# A Nanobody on a Bacterial Tudor Domain

The nanobody covers a patch of β-strands and loops on a bacterial hypervirulence-associated TUDOR domain-containing protein. The strands present tryptophan rings and smaller side chains, while the loops carry acidic residues.

Target sequence: MQNRTMSYEIHIGDSVEWDWGNGTASGKVTERFTSKVSRTLDGTEVTRNATDDEPAYLVEQEDGSEVLKSASELRSA

Starting nanobody: EVQLVESGGGVVQPGGSLRLSCAASGFTFHDYRLYWYRQAAGIERELIASIVVDGRPYYVDSVKGRFTISRDNSENTMYLQMNSLRAEDTGLYYCAAKPARKEGSEVSAIDYWGQGTLVTVSS

Co-folded model of the target and the binder:
Amino acid sequence: MQNRTMSYEIHIGDSVEWDWGNGTASGKVTERFTSKVSRTLDGTEVTRNATDDEPAYLVEQEDGSEVLKSASELRSA
Amino acid sequence: EVQLVESGGGVVQPGGSLRLSCAASGFTFHDYRLYWYRQAAGIERELIASIVVDGRPYYVDSVKGRFTISRDNSENTMYLQMNSLRAEDTGLYYCAAKPARKEGSEVSAIDYWGQGTLVTVSS
Repeated sequence: MQNRTMSYEIHIGDSVEWDWGNGTASGKVTERFTSKVSRTLDGTEVTRNATDDEPAYLVEQEDGSEVLKSASELRSA
Repeated sequence: EVQLVESGGGVVQPGGSLRLSCAASGFTFHDYRLYWYRQAAGIERELIASIVVDGRPYYVDSVKGRFTISRDNSENTMYLQMNSLRAEDTGLYYCAAKPARKEGSEVSAIDYWGQGTLVTVSS
């Protein structure tokens, strides 16, 4: 099981990071979801098919922007 | 050619107010997140406020309650209303922009910068 060290101990308030393009972005977790979730973020609708085994998280960055990411997309920072 | 041009800087006494403007051209303004940064002498440029595409503002603690960021997409202009100014607000104020990305991006990955407008708060 290759991803057990990352995703399922993420808590609200944790610092996390993810890849974007050729770079790394980071933020703090503000919400956790265990069922399908959609949000309009910065004018764009984003959907994640969250489950109990792979939750999704809302993450806020230092500029106040938000992203919605599945647990498998995130690393603890 | 992309341009961001700040204006409205000047000299003001402590407790005073200034309104900064950032006029933009050369890109699709309403698709961009917009930022105000400031740089005091001898210090790295710091984010002070931002405004996302939908108009939701963000402020660092040192300016929260005193500064108000806004955008007017019909005029391709962003504003910073600065009230209750203090000596530590002195610096060069820059507007900045980057496109909104649904996957997110590094906060410091700014696409466009203005040249800055000087704000001096002194008695």

All structures and binding effects described here are computed rather than measured, and may be mistaken. Numbering runs sequentially along each chain and follows no antibody scheme.

At the start, the nanobody's first two binding loops, CDR1 and CDR2, gather around the target's Asp42 and Asp63. The third, CDR3, reaches the target's Trp18, Trp20 and Gln61. Each round makes one mutation in the running best, and only an improvement is carried forward.

## Round 1: K102L

K102L, in CDR3, is inferior to the starting design by the score. Lys102 rests against the target's Thr44, whereas the leucine variant has no reliably modelled binding position. A branched hydrocarbon may suit this spot less well than a flexible chain with a polar end.

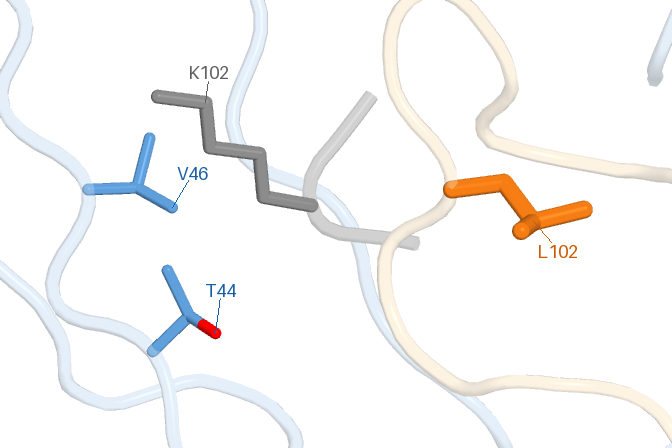
K102L beside target Thr44 and Val46, with the old side chain gray, the new one orange and target residues blue. These views use one predicted model apiece and draw its polar contacts as dashes; only those that persist from model to model count as bonds in the text.

## Round 2: S105A

S105A brings a predicted loss. Ser105 of CDR3 lies against the target's Trp20, and its backbone hydrogen-bonds to target Gln61. Alanine removes only the hydroxyl, yet the complex becomes uncertain, suggesting that this group helps to shape the loop.

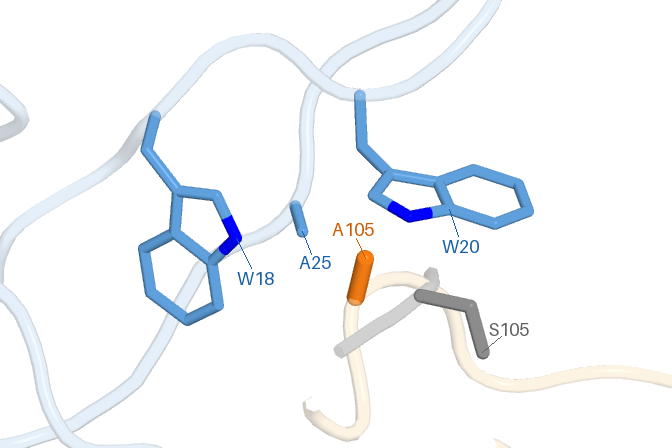
S105A with target Trp18, Trp20 and Ala25.

## Round 3: S50G

With S50G, computed binding is about the same, so serine stays. Ser50 of CDR2 hydrogen-bonds to the backbone of target Asp63, while glycine makes no lasting contact. That bond appears to be dispensable, perhaps because water can take the hydroxyl's place.

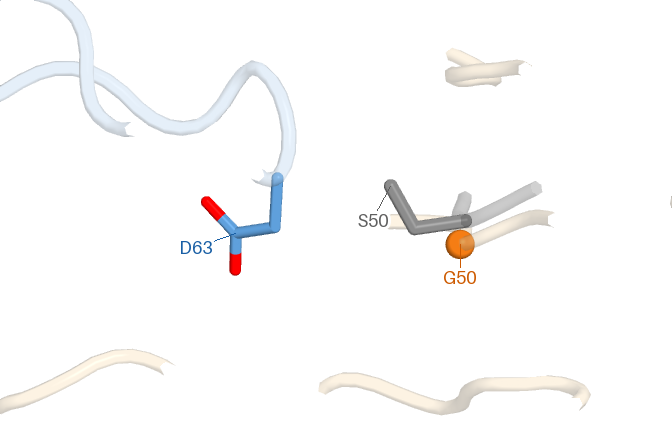
S50G next to target Asp63.

## Round 4: R56F

R56F leaves predicted affinity essentially unchanged and is not kept. Arg56 of CDR2 forms a salt bridge with target Glu66 and a hydrogen bond to the backbone of Gly64. Phenylalanine holds on to neither. The original interactions probably add little, as is common for charge pairs that compete with water.

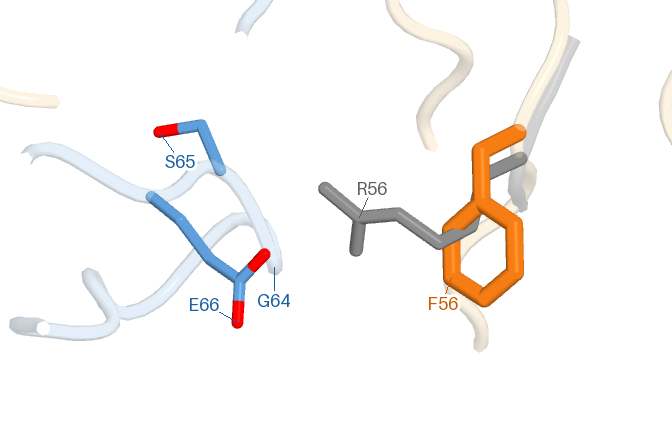
R56F alongside target Gly64, Ser65 and Glu66.

## Round 5: D54K

D54K is expected to reduce affinity greatly. Asp54 of CDR2 only grazes the target's Asp42 and Gly43, and the lysine variant cannot be placed with confidence. The contacts do not explain this result, since a positive charge would seem to suit an acidic loop.

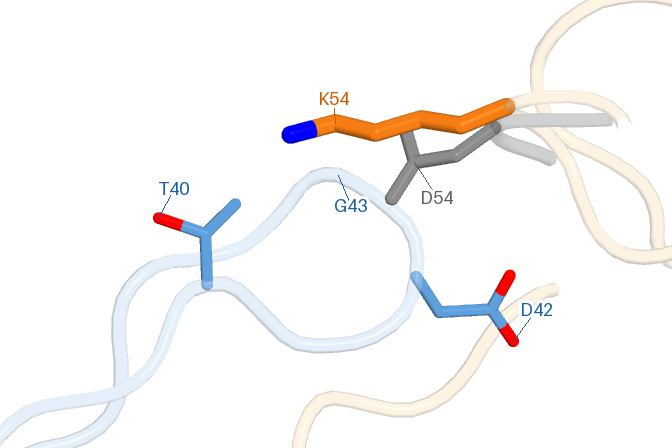
D54K near target Thr40, Asp42 and Gly43.

## Round 6: S105W

Computed binding goes down with S105W. Serine fits against target Trp20, and a second indole could in principle stack there, but no dependable arrangement emerges. Since the smaller alanine also loses ground, bulk alone is unlikely to be the cause.

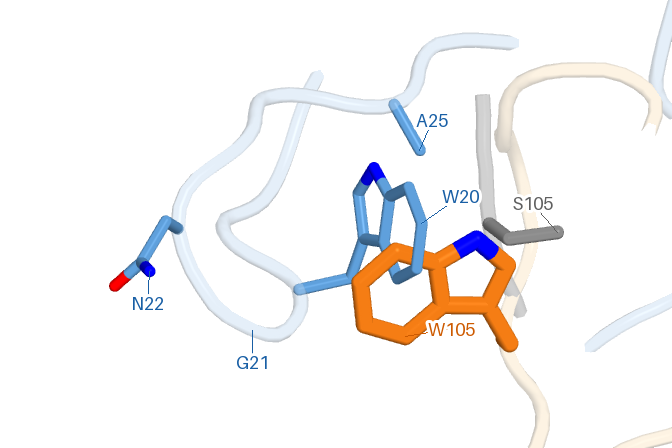
S105W with target Trp20, Gly21, Asn22 and Ala25.

## Round 7: E103P

E103P is a predicted loss. Glu103 of CDR3 engages the target's Trp18 and Lys69 through backbone hydrogen bonds, and the proline variant has no well-defined fit. Proline lacks an amide hydrogen and restricts the backbone, either of which could upset such bonding.

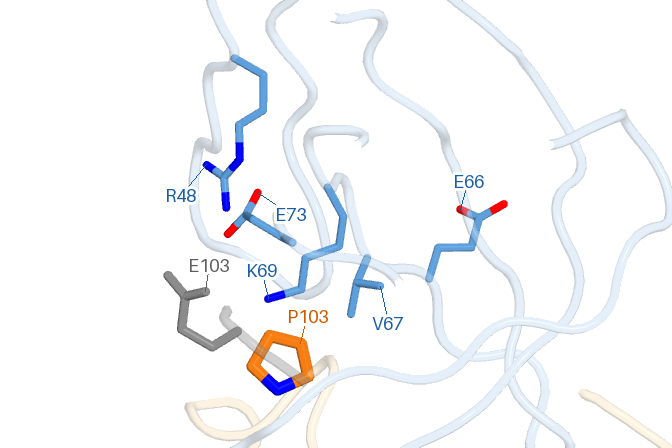
E103P amid target Glu66, Val67 and Lys69.

## Round 8: E103I

E103I is superior by the score and becomes the running best. The nanobody shifts on the target, and position 103 exchanges its backbone bonds to Trp18 and Lys69 for contact with target Asp42. In the binder, Gly104 takes up a backbone bond to Trp18, Lys102 meets target Trp20, and Arg33 bonds to the backbone of target Asp63.

In return, the binder's Arg33 and Ala100 stop pressing on Asp42, and its Arg56 loses the bond to target Gly64. Removing a negative charge near an acidic surface plausibly helps, although proline removes it too, so the backbone that isoleucine permits probably matters as well.

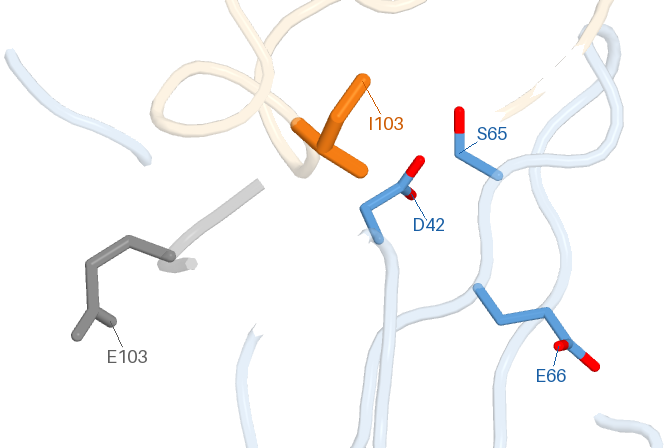
E103I with target Asp42, Ser65 and Glu66.

## Round 9: G104Q

G104Q causes a large predicted loss. In the running best, Gly104 of CDR3 makes backbone hydrogen bonds to target Trp18 and Gln61. With glutamine, the model of the complex is unreliable. So close an approach may leave no room for a side chain.

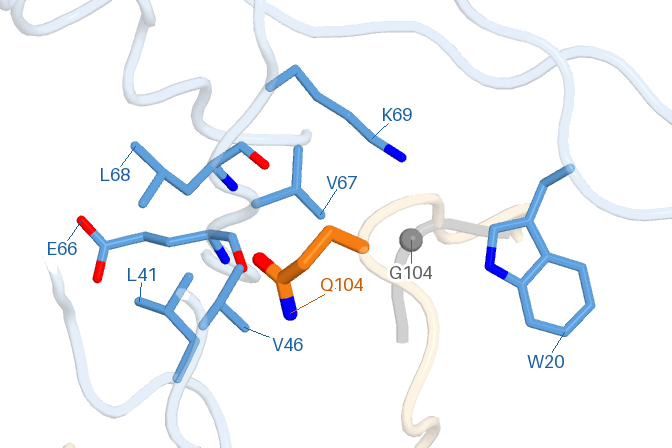
G104Q among target Trp20, Leu41, Val46 and Val67.

## Round 10: S50L

Computed binding drops sharply with S50L. Leucine cannot reproduce serine's hydrogen bond to the backbone of target Asp63, and the variant's placement is doubtful. Glycine gives up the same bond at no evident cost in the starting design, which points to crowding as the likelier problem.

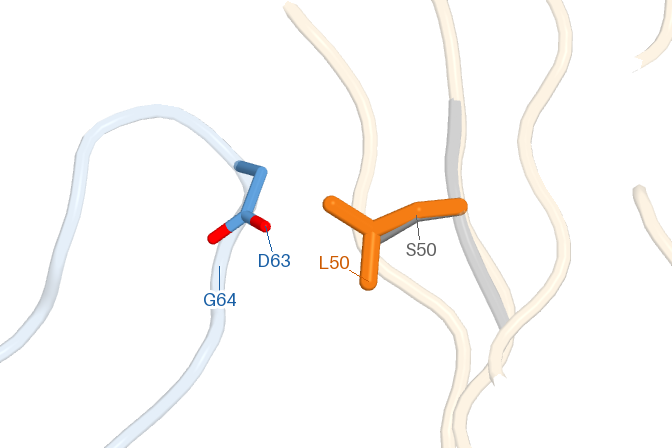
S50L beside target Asp63 and Gly64.

## Round 11: Y58D

Y58D is far inferior by the score. Tyr58 of CDR2 lies across target Asp63 and Gly64 and hydrogen-bonds to the backbone of Glu62. The aspartate variant finds no clear binding mode, presumably because it both removes the ring and brings a negative charge to an acidic loop.

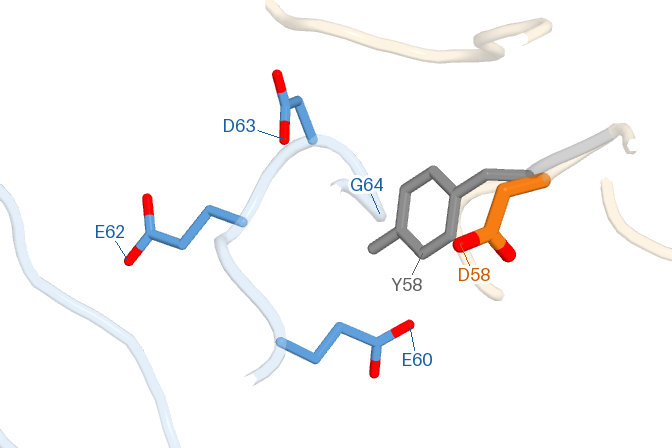
Y58D with target Glu60, Glu62, Asp63 and Gly64.

## Round 12: V107T

V107T is expected to reduce affinity. Threonine keeps this CDR3 position's contacts with target Gln61 and Asp63, although the binder's Arg33 no longer leans on target Ser65. Valine and threonine are nearly alike in shape, so the loss may reflect the cost of partly burying a hydroxyl in place of a methyl group.

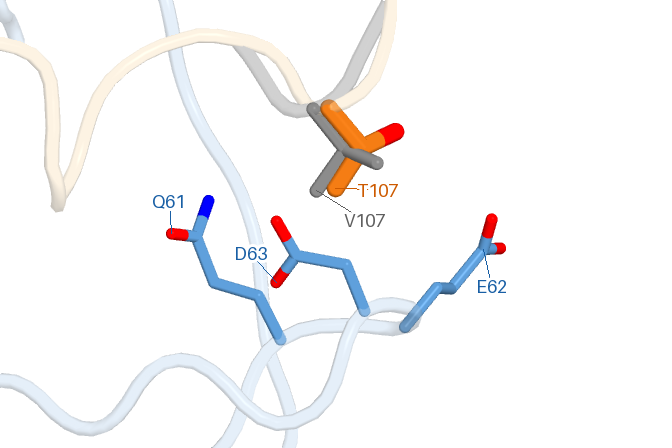
V107T next to target Gln61, Glu62 and Asp63.

## Round 13: V107H

V107H lowers computed binding. Valine sits against target Gln61 and Asp63, but the histidine variant cannot be positioned reliably. Its larger, more polar ring seems a poor substitute for a compact hydrocarbon.

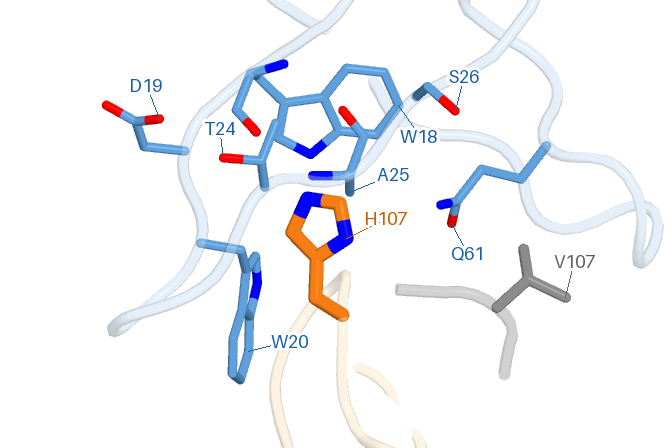
V107H with target Trp18, Trp20, Ala25 and Gln61.

## Round 14: S105Y

S105Y gives a predicted loss. Serine still touches target Trp20 and keeps its backbone bond to Gln61, while tyrosine leaves the interface unresolved. Alanine, tryptophan and tyrosine all fall short, suggesting that the position needs small size and a hydroxyl together.

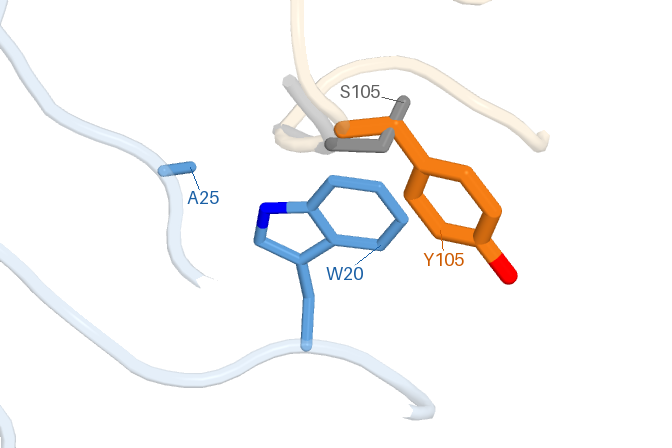
S105Y beside target Trp20 and Ala25.

## Round 15: E106P

E106P is expected to enhance affinity and joins E103I in the running best. Glu106 of CDR3 contacts target Thr24, whereas proline settles against the neighbouring Ala25. The binder's Arg33 gains a hydrogen bond to target Ser65 and its Tyr58 closes on target Glu62, while Ile103 parts from target Asp42.

Proline removes another negative charge and may hold the loop in a useful shape. Unlike Glu103, the glutamate it replaces here makes no backbone hydrogen bond to the target, which could explain why the two prolines fare differently.

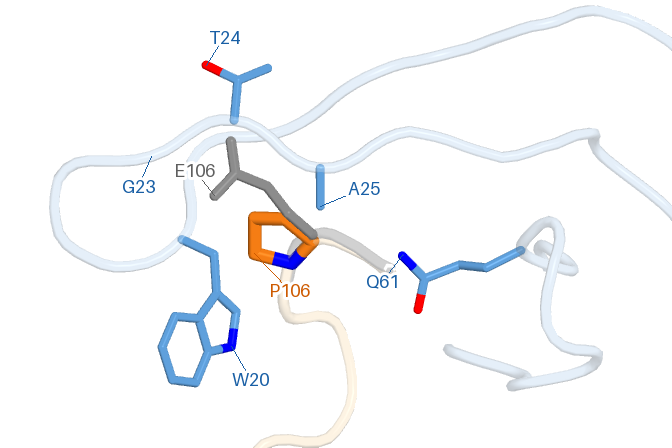
E106P with target Trp20, Thr24 and Ala25.

## Round 16: G104R

G104R sends computed binding steeply down. Glycine supplies a backbone hydrogen bond to target Trp18, and arginine yields no trustworthy model of the complex. Neutral glutamine and charged arginine both do badly, so the likely requirement is glycine's small size or its backbone freedom.

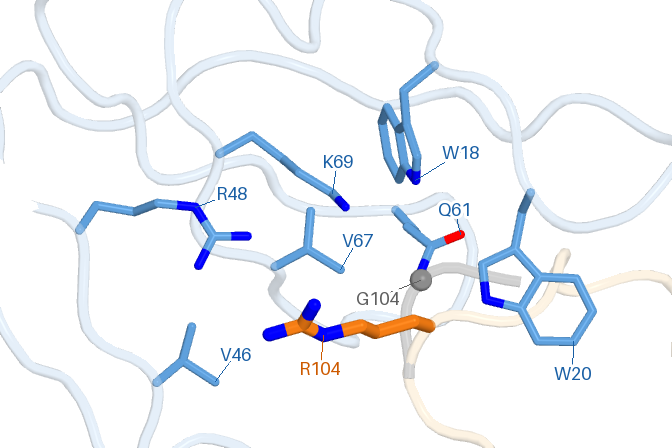
G104R among target Trp18, Trp20, Arg48 and Lys69.

## Round 17: V107N

V107N is inferior by the score. Where valine rests on target Gln61 and Asp63, asparagine only brushes these residues and Glu62. Together with threonine and histidine, it suggests that a nonpolar side chain is preferred here, even though the neighbours are polar.

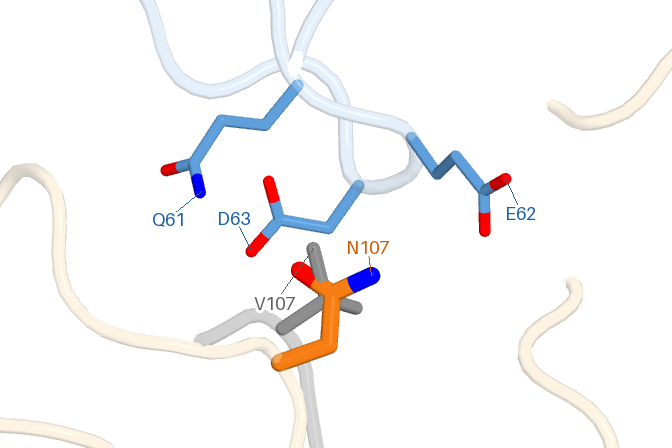
V107N near target Gln61, Glu62 and Asp63.

## Round 18: K102Y

K102Y produces a predicted gain and is kept. Like lysine, tyrosine lies against target Trp20, but its flat ring may match the indole better. The adjacent Ile103 now reaches target Thr44 and Val67, while the binder's Arg33 gives up its hydrogen bond and contact with target Ser65. The benefit may thus come partly from a better seat for the isoleucine. Leucine, tried before the nanobody shifts, offers no comparable ring.

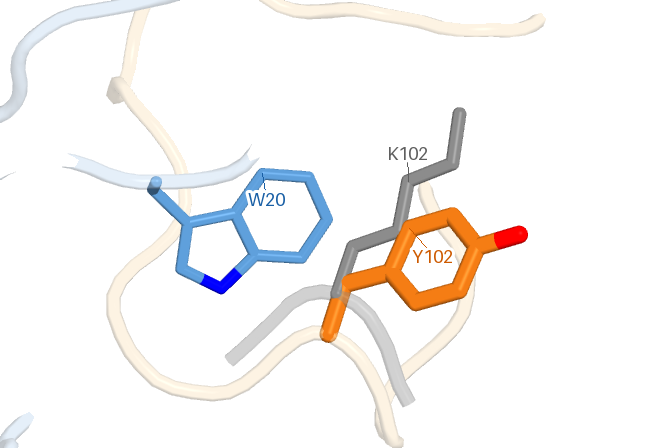
K102Y beside target Trp20.

## What the target wants from a binder

The best design overall combines K102Y, E103I and E106P, all in CDR3, and is far superior to the start by the score.

Final nanobody: EVQLVESGGGVVQPGGSLRLSCAASGFTFHDYRLYWYRQAAGIERELIASIVVDGRPYYVDSVKGRFTISRDNSENTMYLQMNSLRAEDTGLYYCAAKPARYIGSPVSAIDYWGQGTLVTVSS

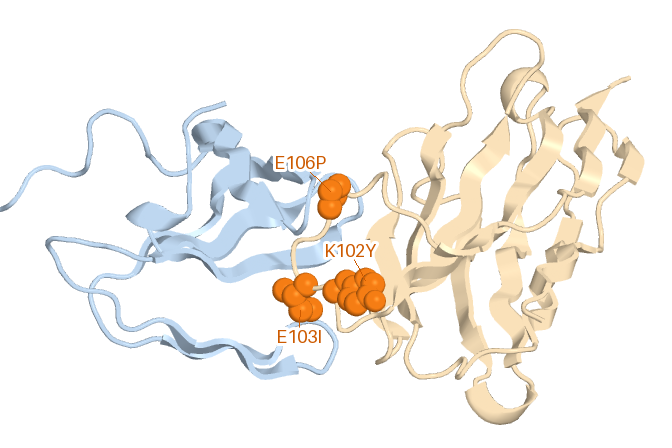
The final complex, with the target pale blue, the binder pale orange and the side chains changed by K102Y, E103I and E106P as orange spheres.

Along the target's strands, the predictions favor a CDR3 segment that is uncharged and closely fitted. The binder's aromatic Tyr102, small polar Ser105 and rigid Pro106 all lie against target Trp20. Its hydrophobic Ile103 meets target Leu41, Thr44 and Val67, and its compact, nonpolar Val107 covers target Gln61 to Asp63. Backbone hydrogen bonds tie the binder's Ile103, Gly104 and Ser105 to target Trp20, Trp18 and Gln61, respectively.

At the acidic loops, the predictions favor keeping the binder's Tyr58, a small residue at position 50 and, for unclear reasons, Asp54. Its Arg56 appears replaceable. In the model, the binder's Arg33 forms a salt bridge with target Asp42 and its Tyr35 hydrogen-bonds to target Asp63, although no round tests either.

The heaviest predicted penalties come from long side chains at binder position 104, leucine at 50, lysine at 54 and aspartate at 58. The predictions also disfavor leucine at 102, proline at 103, alanine or aromatic rings at 105, and polar side chains at 107.